Interviewer: The target is an SRPBCC family protein from Micrococcales, and its sequence is: MRLQRIVTVEKPLEKVFAYLSDFTTTTEWDPGTVRTVRTSGDGGFGTEYQNTSTFAGRQTELTYVVVDLVPNRHISLRGENKTVIANDTMTFREAGGKTEVTYTADFTFKGITRFIAPFLKPAFTRLGDEAETGMASALARL
Interviewer: The binder is a nanobody, numbered sequentially along its chain, and its starting sequence is: QVQLVESGGGLVQPGRSLRLSCAASGYIDSFDFMAWYRQAPGKQRELVASIYSDGSTGYADSVKGRFTISRDNGKNTVYLQMNSLKPEDTAVYYCNVGIGKYWGQGTQVTVSS

Structure prediction before any mutation:
């Protein structure tokens, strides 16, 4: 299941990248995130985060690792727990004097949970819409 | 539960090769993330190489082109081929299955003339 959202903001690309590439800031801008804490690393390749999120009234936990990072271009994180694999990628480009952020979240469900995942599509769409709004608000305040 | 045992470390001269093996005692094919980390004295543990369930791999810049991670599900084993070893590769190398979840006890690699 894939979610993709584009946020454009009139802020310097380097400042936007510095904010969003620190994954702990999901606590600040993603309404679905209860908390994200860095558990290892300095923000570069191999940095680990523990994410706690709310979905459909339930808390879920994912452990994320930074799997690719090119400064001021993109960052990718791979998250995993017993039921799901998440692939989160943020790409950054300058467009028309603005910074454009493309956030792609790709979810792969494990085992029998693959059967119920299609029924959750409206809830994932709402999560993506709320996260887009939260990101836009946070970036506007940079 | 998964228990991991690393082997293949040792003392080698610069420019030589080593192959690390990580034998697992439990099912590892259900995990997406499998990796080798290393920790040099006085430094934080760092991710060296990772391999994923879709066959893709990732490498730290310091080892790209020299190290190759692989897995053999039939033998329940993760490997790290380390070529063109340098003194800065000296560390304890740890096998990891699942992000931060199961760890081996480590194997020492020392690259010294």
């Amino acid at each position: 299941m894939r979610l993709q959202r584009i946020v454009t903001v009139e802020k310097p690309l380097e400042k936007v990248f510095a904010y969003l590439s620190d994954f702990t800031t999901t606590t600040e801008w993603d309404p679905g995130t209860v908390r994200t804490v860095r558990t290892s690393g300095d923000g570069g390749f191999g940095t680990e985060y523990q994410n706690t999120s709310t979905f459909a009234g339930r808390q879920t936990e994912l452990t994320y690792v930074v799997v690719d990072l090119v400064p001021n271009r993109h960052i990718s994180l791979r998250g995993e727990n017993k039921t799901v694999i998440a692939n989160d990628t943020m790409t950054f480009r300058e467009a028309g004097g603005k910074t454009e952020v493309t956030y792609t979240a790709d979810f792969t469900f494990k085992g029998i949970t693959r059967f119920i995942a299609p029924f959750l599509k409206p809830a994932f769409t709402r999560l993506g819409d709320e996260a887009e709004t939260g990101m836009a608000s946070a970036l506007a305040r940079l | 539960q998964v228990q991991l045992v690393e082997s293949g470390g040792g003392l080698v001269q610069p420019g030589r090769s080593l192959r690390l093996s990580c034998a697992a005692s439990g099912y590892i094919d259900s995990f997406d993330f499998m990796a080798w980390y290393r920790q040099a004295p006085g430094k934080q543990r760092e991710l060296v190489a990772s391999i994923y369930s879709d066959g893709s791999t990732g490498y730290a810049d310091s080892v790209k082109g020299r190290f190759t991670i692989s897995r053999d599900n039939g033998k329940n084993t993760v490997y790290l081929q380390m070529n063109s070893l340098k003194p800065e590769d000296t560390a304890v190398y740890y096998c990891n299955v699942g992000i931060g979840k199961y760890w081996g006890q480590g194997t020492q690699v020392t690259v010294s003339s």
Interviewer: All structures here are computer models, and every effect on binding is a prediction scored from those modelled interfaces, not a measurement.

Interviewer: Trial 1 is S30I, in CDR1. What's the effect on binding to the target?

Designer: Neutral, by prediction, so the starting design remains the baseline. S30 sits at the edge of the interface, making only slight contact with target E80 and K110, and I30 does no more. Elsewhere, binder I99 picks up packing against target Y64. Isoleucine is larger and greasier than serine, but its two neighbours here are charged, which probably leaves it little to gain.

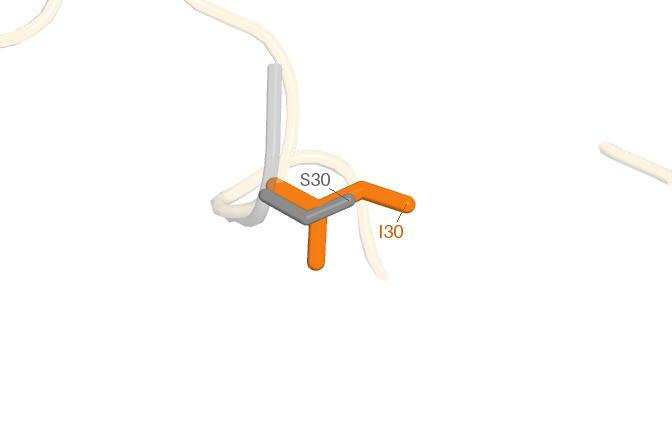
S30I in close-up, with the old side chain in gray and the new one in orange; no target residue, which would be blue, is close enough to be drawn. In every panel, a dashed line is a polar contact in that particular model; only those that persist from model to model count as bonds in the text.

Interviewer: Trial 2 combines S30G/G58P/Y59R, one substitution in CDR1 and two at the end of CDR2. Gain, loss, or no real change in binding?

Designer: No real change is predicted, and the baseline stays put. G30 makes a hydrogen bond to target K110 through its backbone. P58 packs against target F45 and V67, where G58 only grazed F45. R59 still just grazes F45, as Y59 did. So there are new contacts without a predicted benefit, and the contacts don't explain why.

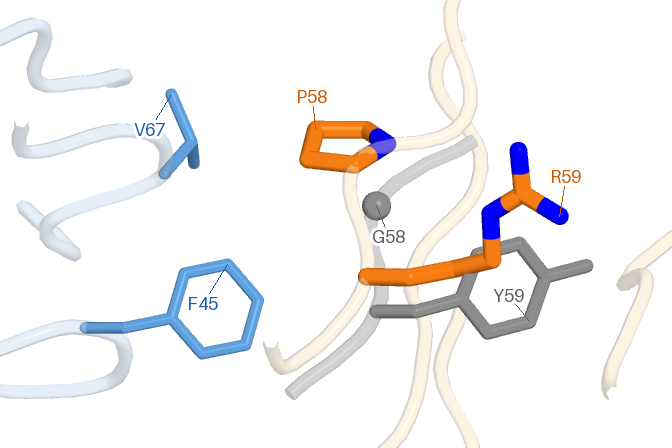
G58P and Y59R beside target F45 and V67.

Interviewer: Trial 3 is K101Q, alone, in CDR3. Does the variant bind the target better or worse than the baseline?

Designer: Better; binding is predicted to improve, and K101Q is carried forward. K101 has no lasting contact with the target. Q101 lightly touches target E80, N81, K82 and K110, and binder D29 gains a salt bridge with target R114. Two of the residues around Q101 are lysines, so a likely reason is that a neutral, polar side chain sits more easily here than another positive charge.

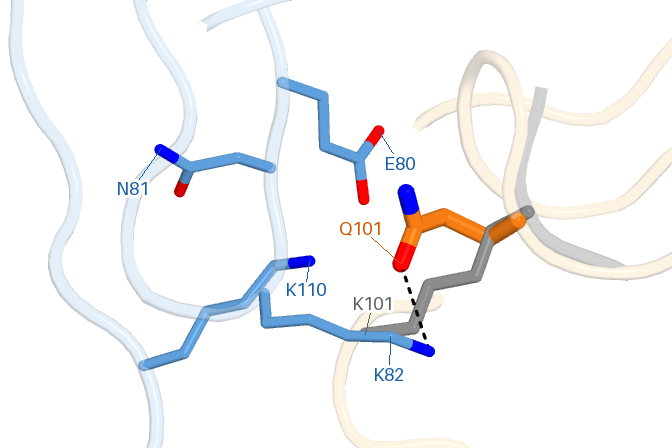
K101Q near target E80, N81, K82 and K110, with the old binder laid onto the new pose.

Interviewer: Trial 4 pairs G58M/Q101Y, so CDR2 and CDR3 change together. Would you expect that to help this binder engage the target?

Designer: No, it should hinder engagement, and by a large margin; the baseline keeps G58 and Q101. Yet the contacts look richer. M58 packs on target F45, while Y101 packs on target N81 and K82 and hydrogen-bonds to the backbone of K82. Binder R45 also forms a salt bridge with target E48. Against that, D29 loses its salt bridge with target R114. That one loss hardly accounts for so large a drop, and the pair can't be separated.

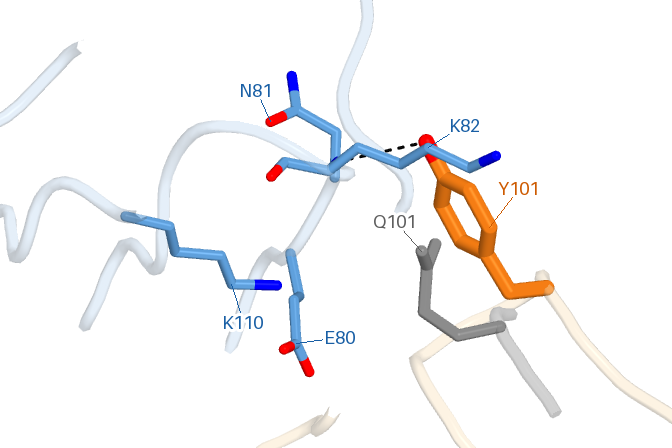
Q101Y near target E80, N81, K82 and K110.

Interviewer: Trial 5 is S56K/G98A, in CDR2 and CDR3. What's the effect on binding?

Designer: Positive, as predicted, and both substitutions join the baseline. Position 56 has no lasting target contact before or after. At 98, glycine and alanine alike only brush target E80. The gains are elsewhere: binder F33 now packs on target V67 and R78, and binder Y52 hydrogen-bonds to target N87. Perhaps the small change at 98 helps the neighbouring loops settle, but the trial doesn't show which substitution matters.

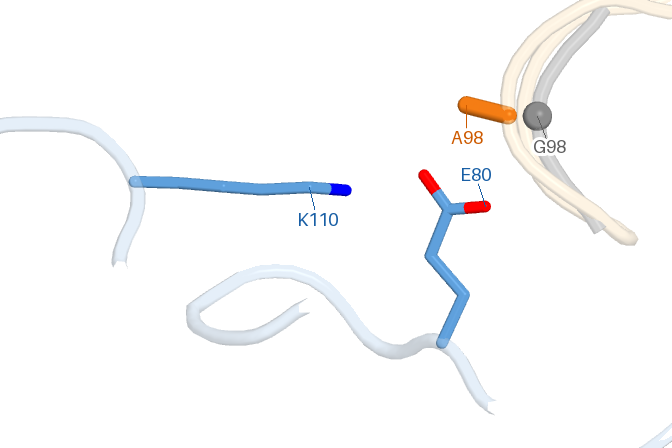
G98A near target E80 and K110.

Interviewer: Trial 6 is F31N/Y52I, in CDR1 and CDR2. Say we engineer both into the binder: gain, loss, or no real change?

Designer: A gain, according to the predictions, and the pair is carried forward. F31 has no steady contact, whereas N31 makes a backbone hydrogen bond to target R78. I52 keeps the packing on R78 but gives up tyrosine's hydrogen bond to target N87. Binder D32 swaps its salt bridge from target R78 to K110 and now lies near the like charge of E80. Binder D29 loses its contacts with target K110 and G111. A plausible reading is that a greasy side chain at 52 is enough without the hydroxyl, though N31 may deserve the credit.

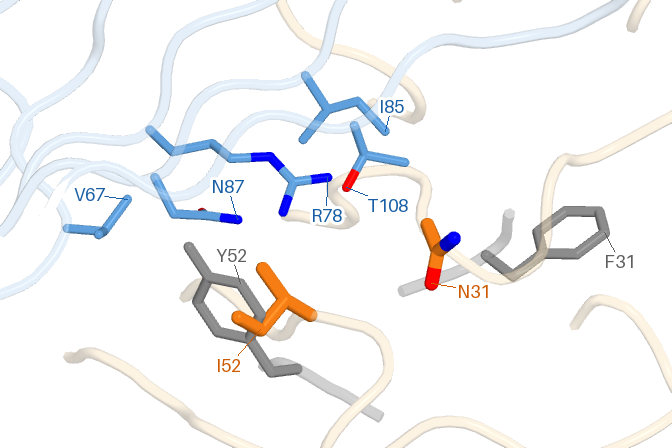
F31N and Y52I near target V67, R78, I85, N87 and T108.

Interviewer: Trial 7 is D32E/I52F, again in CDR1 and CDR2. Does it bind better or worse than the baseline?

Designer: Worse; a large drop is predicted, so D32 and I52 stay. The whole pose shifts. E32 merely grazes target E80, without the salt bridge D32 had with target K110. F52 packs on target V67, R78 and E80, more than I52 managed. Binder S53 and D54 gain polar contacts with E80 and R78, but N31 and F33 lose their backbone hydrogen bonds and I99 loses its packing on R78. The larger ring at 52 may push the binder out of its earlier placement, though D32E could contribute.

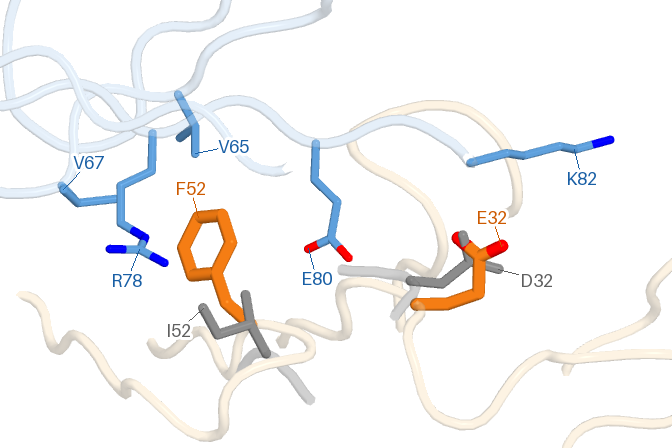
D32E and I52F near target V65, V67, R78, E80 and K82, with the old binder laid onto the new pose.

Interviewer: Trial 8 is F33G/G58Y. It removes a side chain in CDR1 and adds a large one in CDR2. Would you expect it to help engagement?

Designer: No, the prediction is a severe loss, and the baseline is unchanged. F33 starts with a backbone hydrogen bond to target E80, and G58 lightly touches target F45 and V67. With both changed, the model can't place the binder reliably, so there are no new contacts worth interpreting. Losing the aromatic ring at 33 is a reasonable suspect, but so is the added bulk at 58.

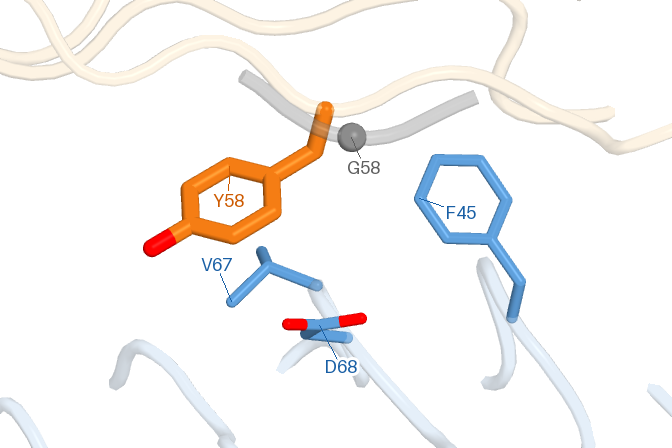
G58Y near target F45, V67 and D68.

Interviewer: Trial 9 is N31Y/S50M, in CDR1 and CDR2. What's the effect?

Designer: Neutral, on the predictions, and neither substitution is kept. Y31 loses the backbone hydrogen bond to target R78. M50 packs on target F45 and V67, which S50 only touched. D32 moves its salt bridge back from target K110 to R78, and F33 drops its backbone hydrogen bond to E80. Methionine's greasy contact may be offset by what is lost around CDR1.

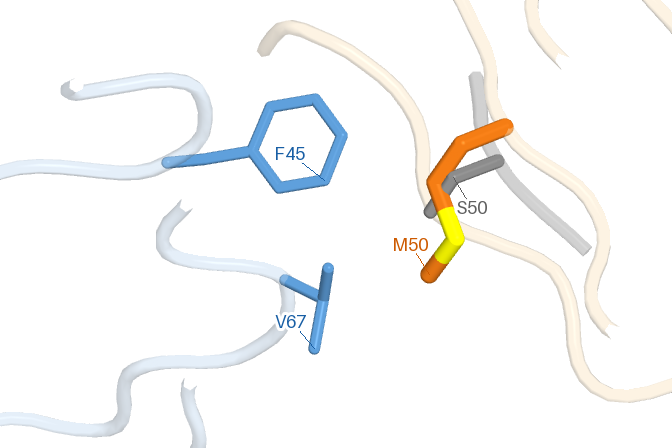
S50M near target F45 and V67.

Interviewer: Trial 10 is D29L/F33W, both in CDR1. Gain, loss, or no real change?

Designer: No real change is predicted, so D29 and F33 remain. W33 packs broadly on target V65, V67 and R78, in place of F33's backbone hydrogen bond to target E80. L29 only skims target K110, and D32 loses its salt bridge with that lysine. Tryptophan is aromatic like phenylalanine, which may be why the site tolerates it.

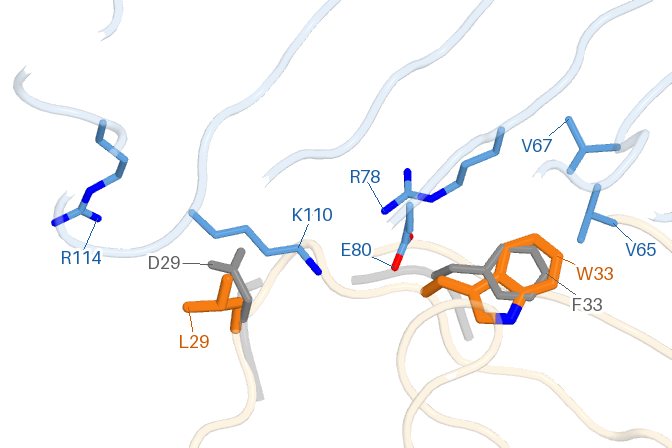
D29L and F33W near target V65, V67, R78, E80, K110 and R114.

Interviewer: Trial 11 is D32P/G55E/I99V, one substitution in each CDR. Better or worse than the baseline?

Designer: Better, by prediction, and all three are carried forward. P32 gives up the salt bridge with target K110, but also the negative charge beside target E80. Position 55 makes no steady contact either way. V99 keeps everything I99 had: packing on target T63, V65, R78 and E80, plus a backbone hydrogen bond to E80. F33 now packs on target V65 and V67, and Q101 hydrogen-bonds to the backbone of target N81. Relief from the like charge at 32 may help, but no single substitution can claim the gain.

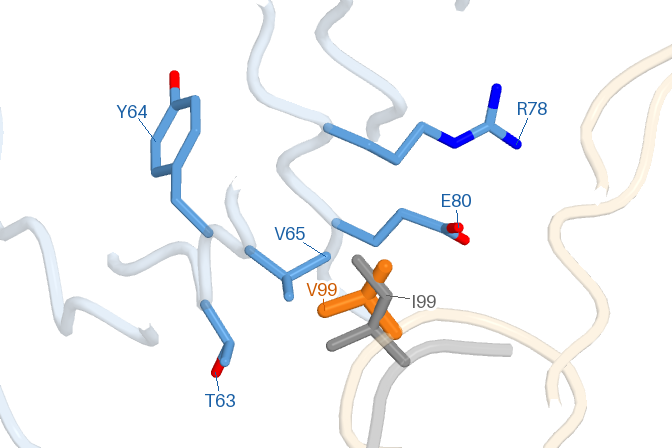
I99V near target T63, Y64, V65, R78 and E80.

Interviewer: Trial 12 is Y59N/A98V, in CDR2 and CDR3. Would you expect it to help the binder engage?

Designer: No, it should hinder engagement badly, so the baseline holds. N59 brushes target F45 just as Y59 did. V98 packs on target E80, where A98 only brushed E80 and K110. Meanwhile F33 loses its packing on target V67, and Q101 loses its hydrogen bond to N81. The extra bulk at 98 may disturb those neighbours, though Y59N is not excluded as a cause.

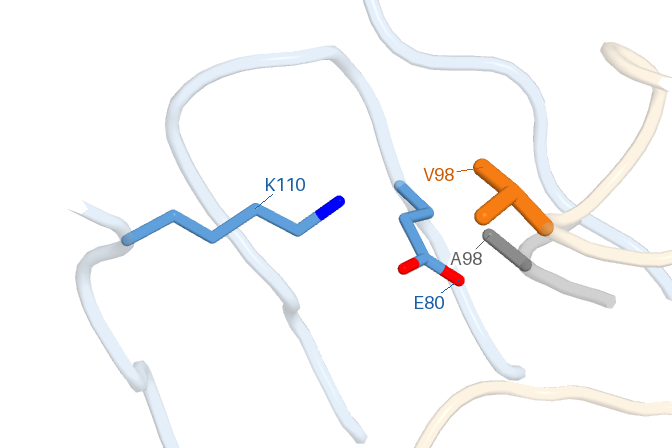
A98V near target E80 and K110.

Interviewer: Trial 13 is V99Y, alone, at the heart of the CDR3 contact. The effect?

Designer: Negative, and the predicted drop is large; V99 stays. Valine packs on target T63, V65, R78 and E80, with its backbone hydrogen-bonded to E80. With tyrosine, the model finds no placement it can trust. Because nothing else changes, the loss belongs to this substitution. Tyrosine is probably too big for a spot that suits valine.

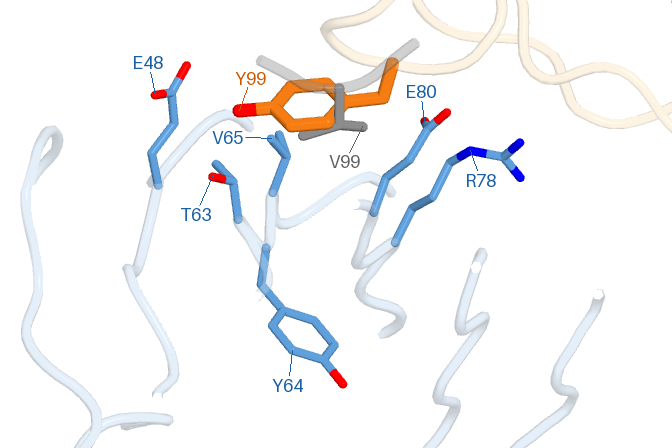
V99Y near target E48, T63, Y64, V65, R78 and E80.

Interviewer: Trial 14 is Y27T/I52Y/Q101Y, across all three CDRs. Say we build it: gain, loss, or no real change?

Designer: A loss, and a large one as predicted, so the baseline stands. Position 27 has no steady contact before or after. Y52 packs on target V67 and D68 and makes a backbone hydrogen bond to R78, where I52 only brushed R78 and N87. Y101 packs on target N81 and K82, but Q101's hydrogen bond to the N81 backbone is gone. The added contacts don't explain the drop, and the three changes can't be told apart.

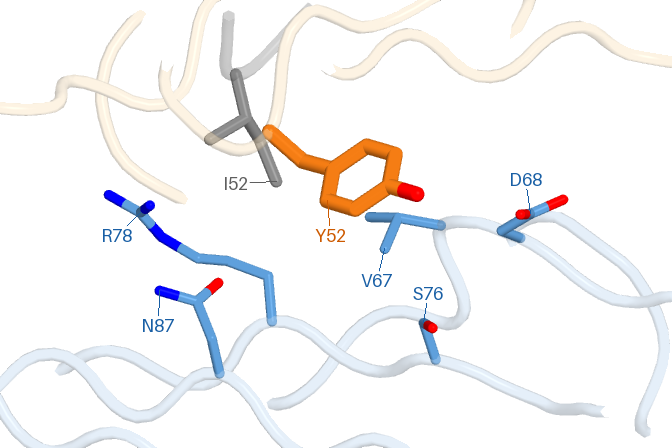
I52Y near target V67, D68, S76, R78 and N87.

Interviewer: Trial 15 is F33L/Y59G, in CDR1 and CDR2. Better or worse than the baseline?

Designer: Worse; binding is predicted to fall, plainly though not drastically, and F33 and Y59 stay. L33 still packs on target V67 and R78 and adds a backbone hydrogen bond to E80, but it loses F33's contact with target V65. V99 also loses its packing on R78 and its backbone hydrogen bond to E80. D29 gains polar contacts with target G111 and R114. Leucine lacks the flat ring of phenylalanine, which may be the cost, while G59 brushes F45 much as before.

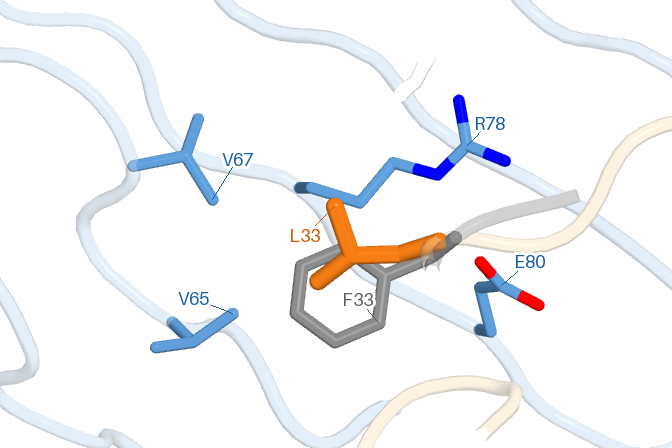
F33L near target V65, V67, R78 and E80.

Interviewer: Trial 16 is Y27L/D29R/V99A, two substitutions in CDR1 and one in CDR3. Would you expect it to help?

Designer: No, engagement should suffer heavily, and the baseline is kept. The model has no reliable placement for this variant. Y27 had no steady contact to lose and D29 only brushed target K110, whereas V99 held the packing on T63, V65, R78 and E80. Alanine is probably too small to fill that role, but D29R also puts a positive charge near a lysine, so the blame is shared.

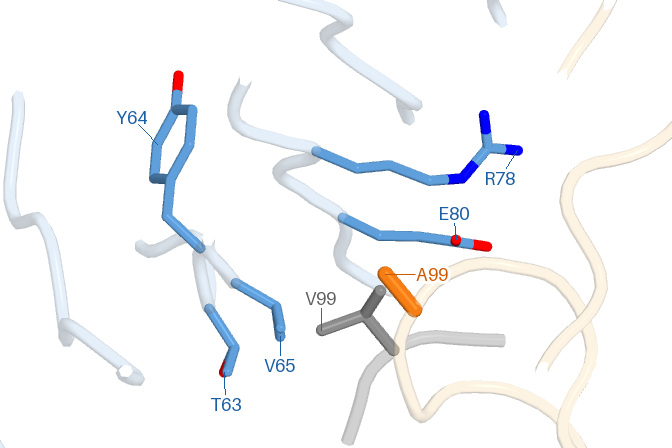
V99A near target T63, Y64, V65, R78 and E80.

Interviewer: Which design comes out best overall, and what is its sequence?

Designer: The baseline set in trial 11, which is predicted to bind far better than the starting design. It carries F31N/D32P/Y52I/G55E/S56K/G98A/I99V/K101Q, and its sequence is: QVQLVESGGGLVQPGRSLRLSCAASGYIDSNPFMAWYRQAPGKQRELVASIISDEKTGYADSVKGRFTISRDNGKNTVYLQMNSLKPEDTAVYYCNVAVGQYWGQGTQVTVSS

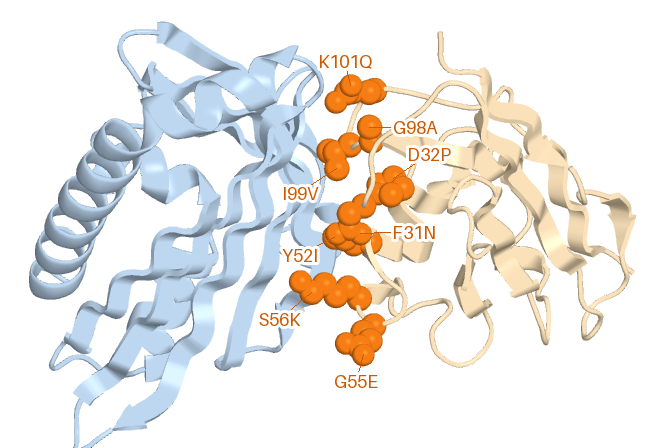
The whole complex, with the target in pale blue, the binder in pale orange, and the side chains that differ from the start as orange spheres.

Interviewer: So what does this target want from a binder?

Designer: The predictions favor a greasy core with modest, neutral polar contacts beside it. Position 99 needs a mid-sized greasy side chain against target T63, V65, R78 and E80: isoleucine and valine both serve, tyrosine alone ruins the pose, and alanine fails in company. Position 33 favors an aromatic ring over target V65, V67 and R78. Phenylalanine and tryptophan hold up, while leucine and glycine do worse, each alongside another change. Framework L47 and A60 cover target F45, with L47 also on G46; neither was varied, so their needs are untested.

At 101, glutamine beats lysine on its own, and tyrosine appears only in trials with large losses. Position 98 seems to want a small residue, since valine there coincides with a large drop. At 52, isoleucine is the safer choice over phenylalanine or tyrosine, though every comparison includes other substitutions.

Avoid adding bulk just to gain contacts: several variants touch more of the target and are still predicted to bind worse. Don't treat a salt bridge from position 32 as essential either, because the best design has proline there.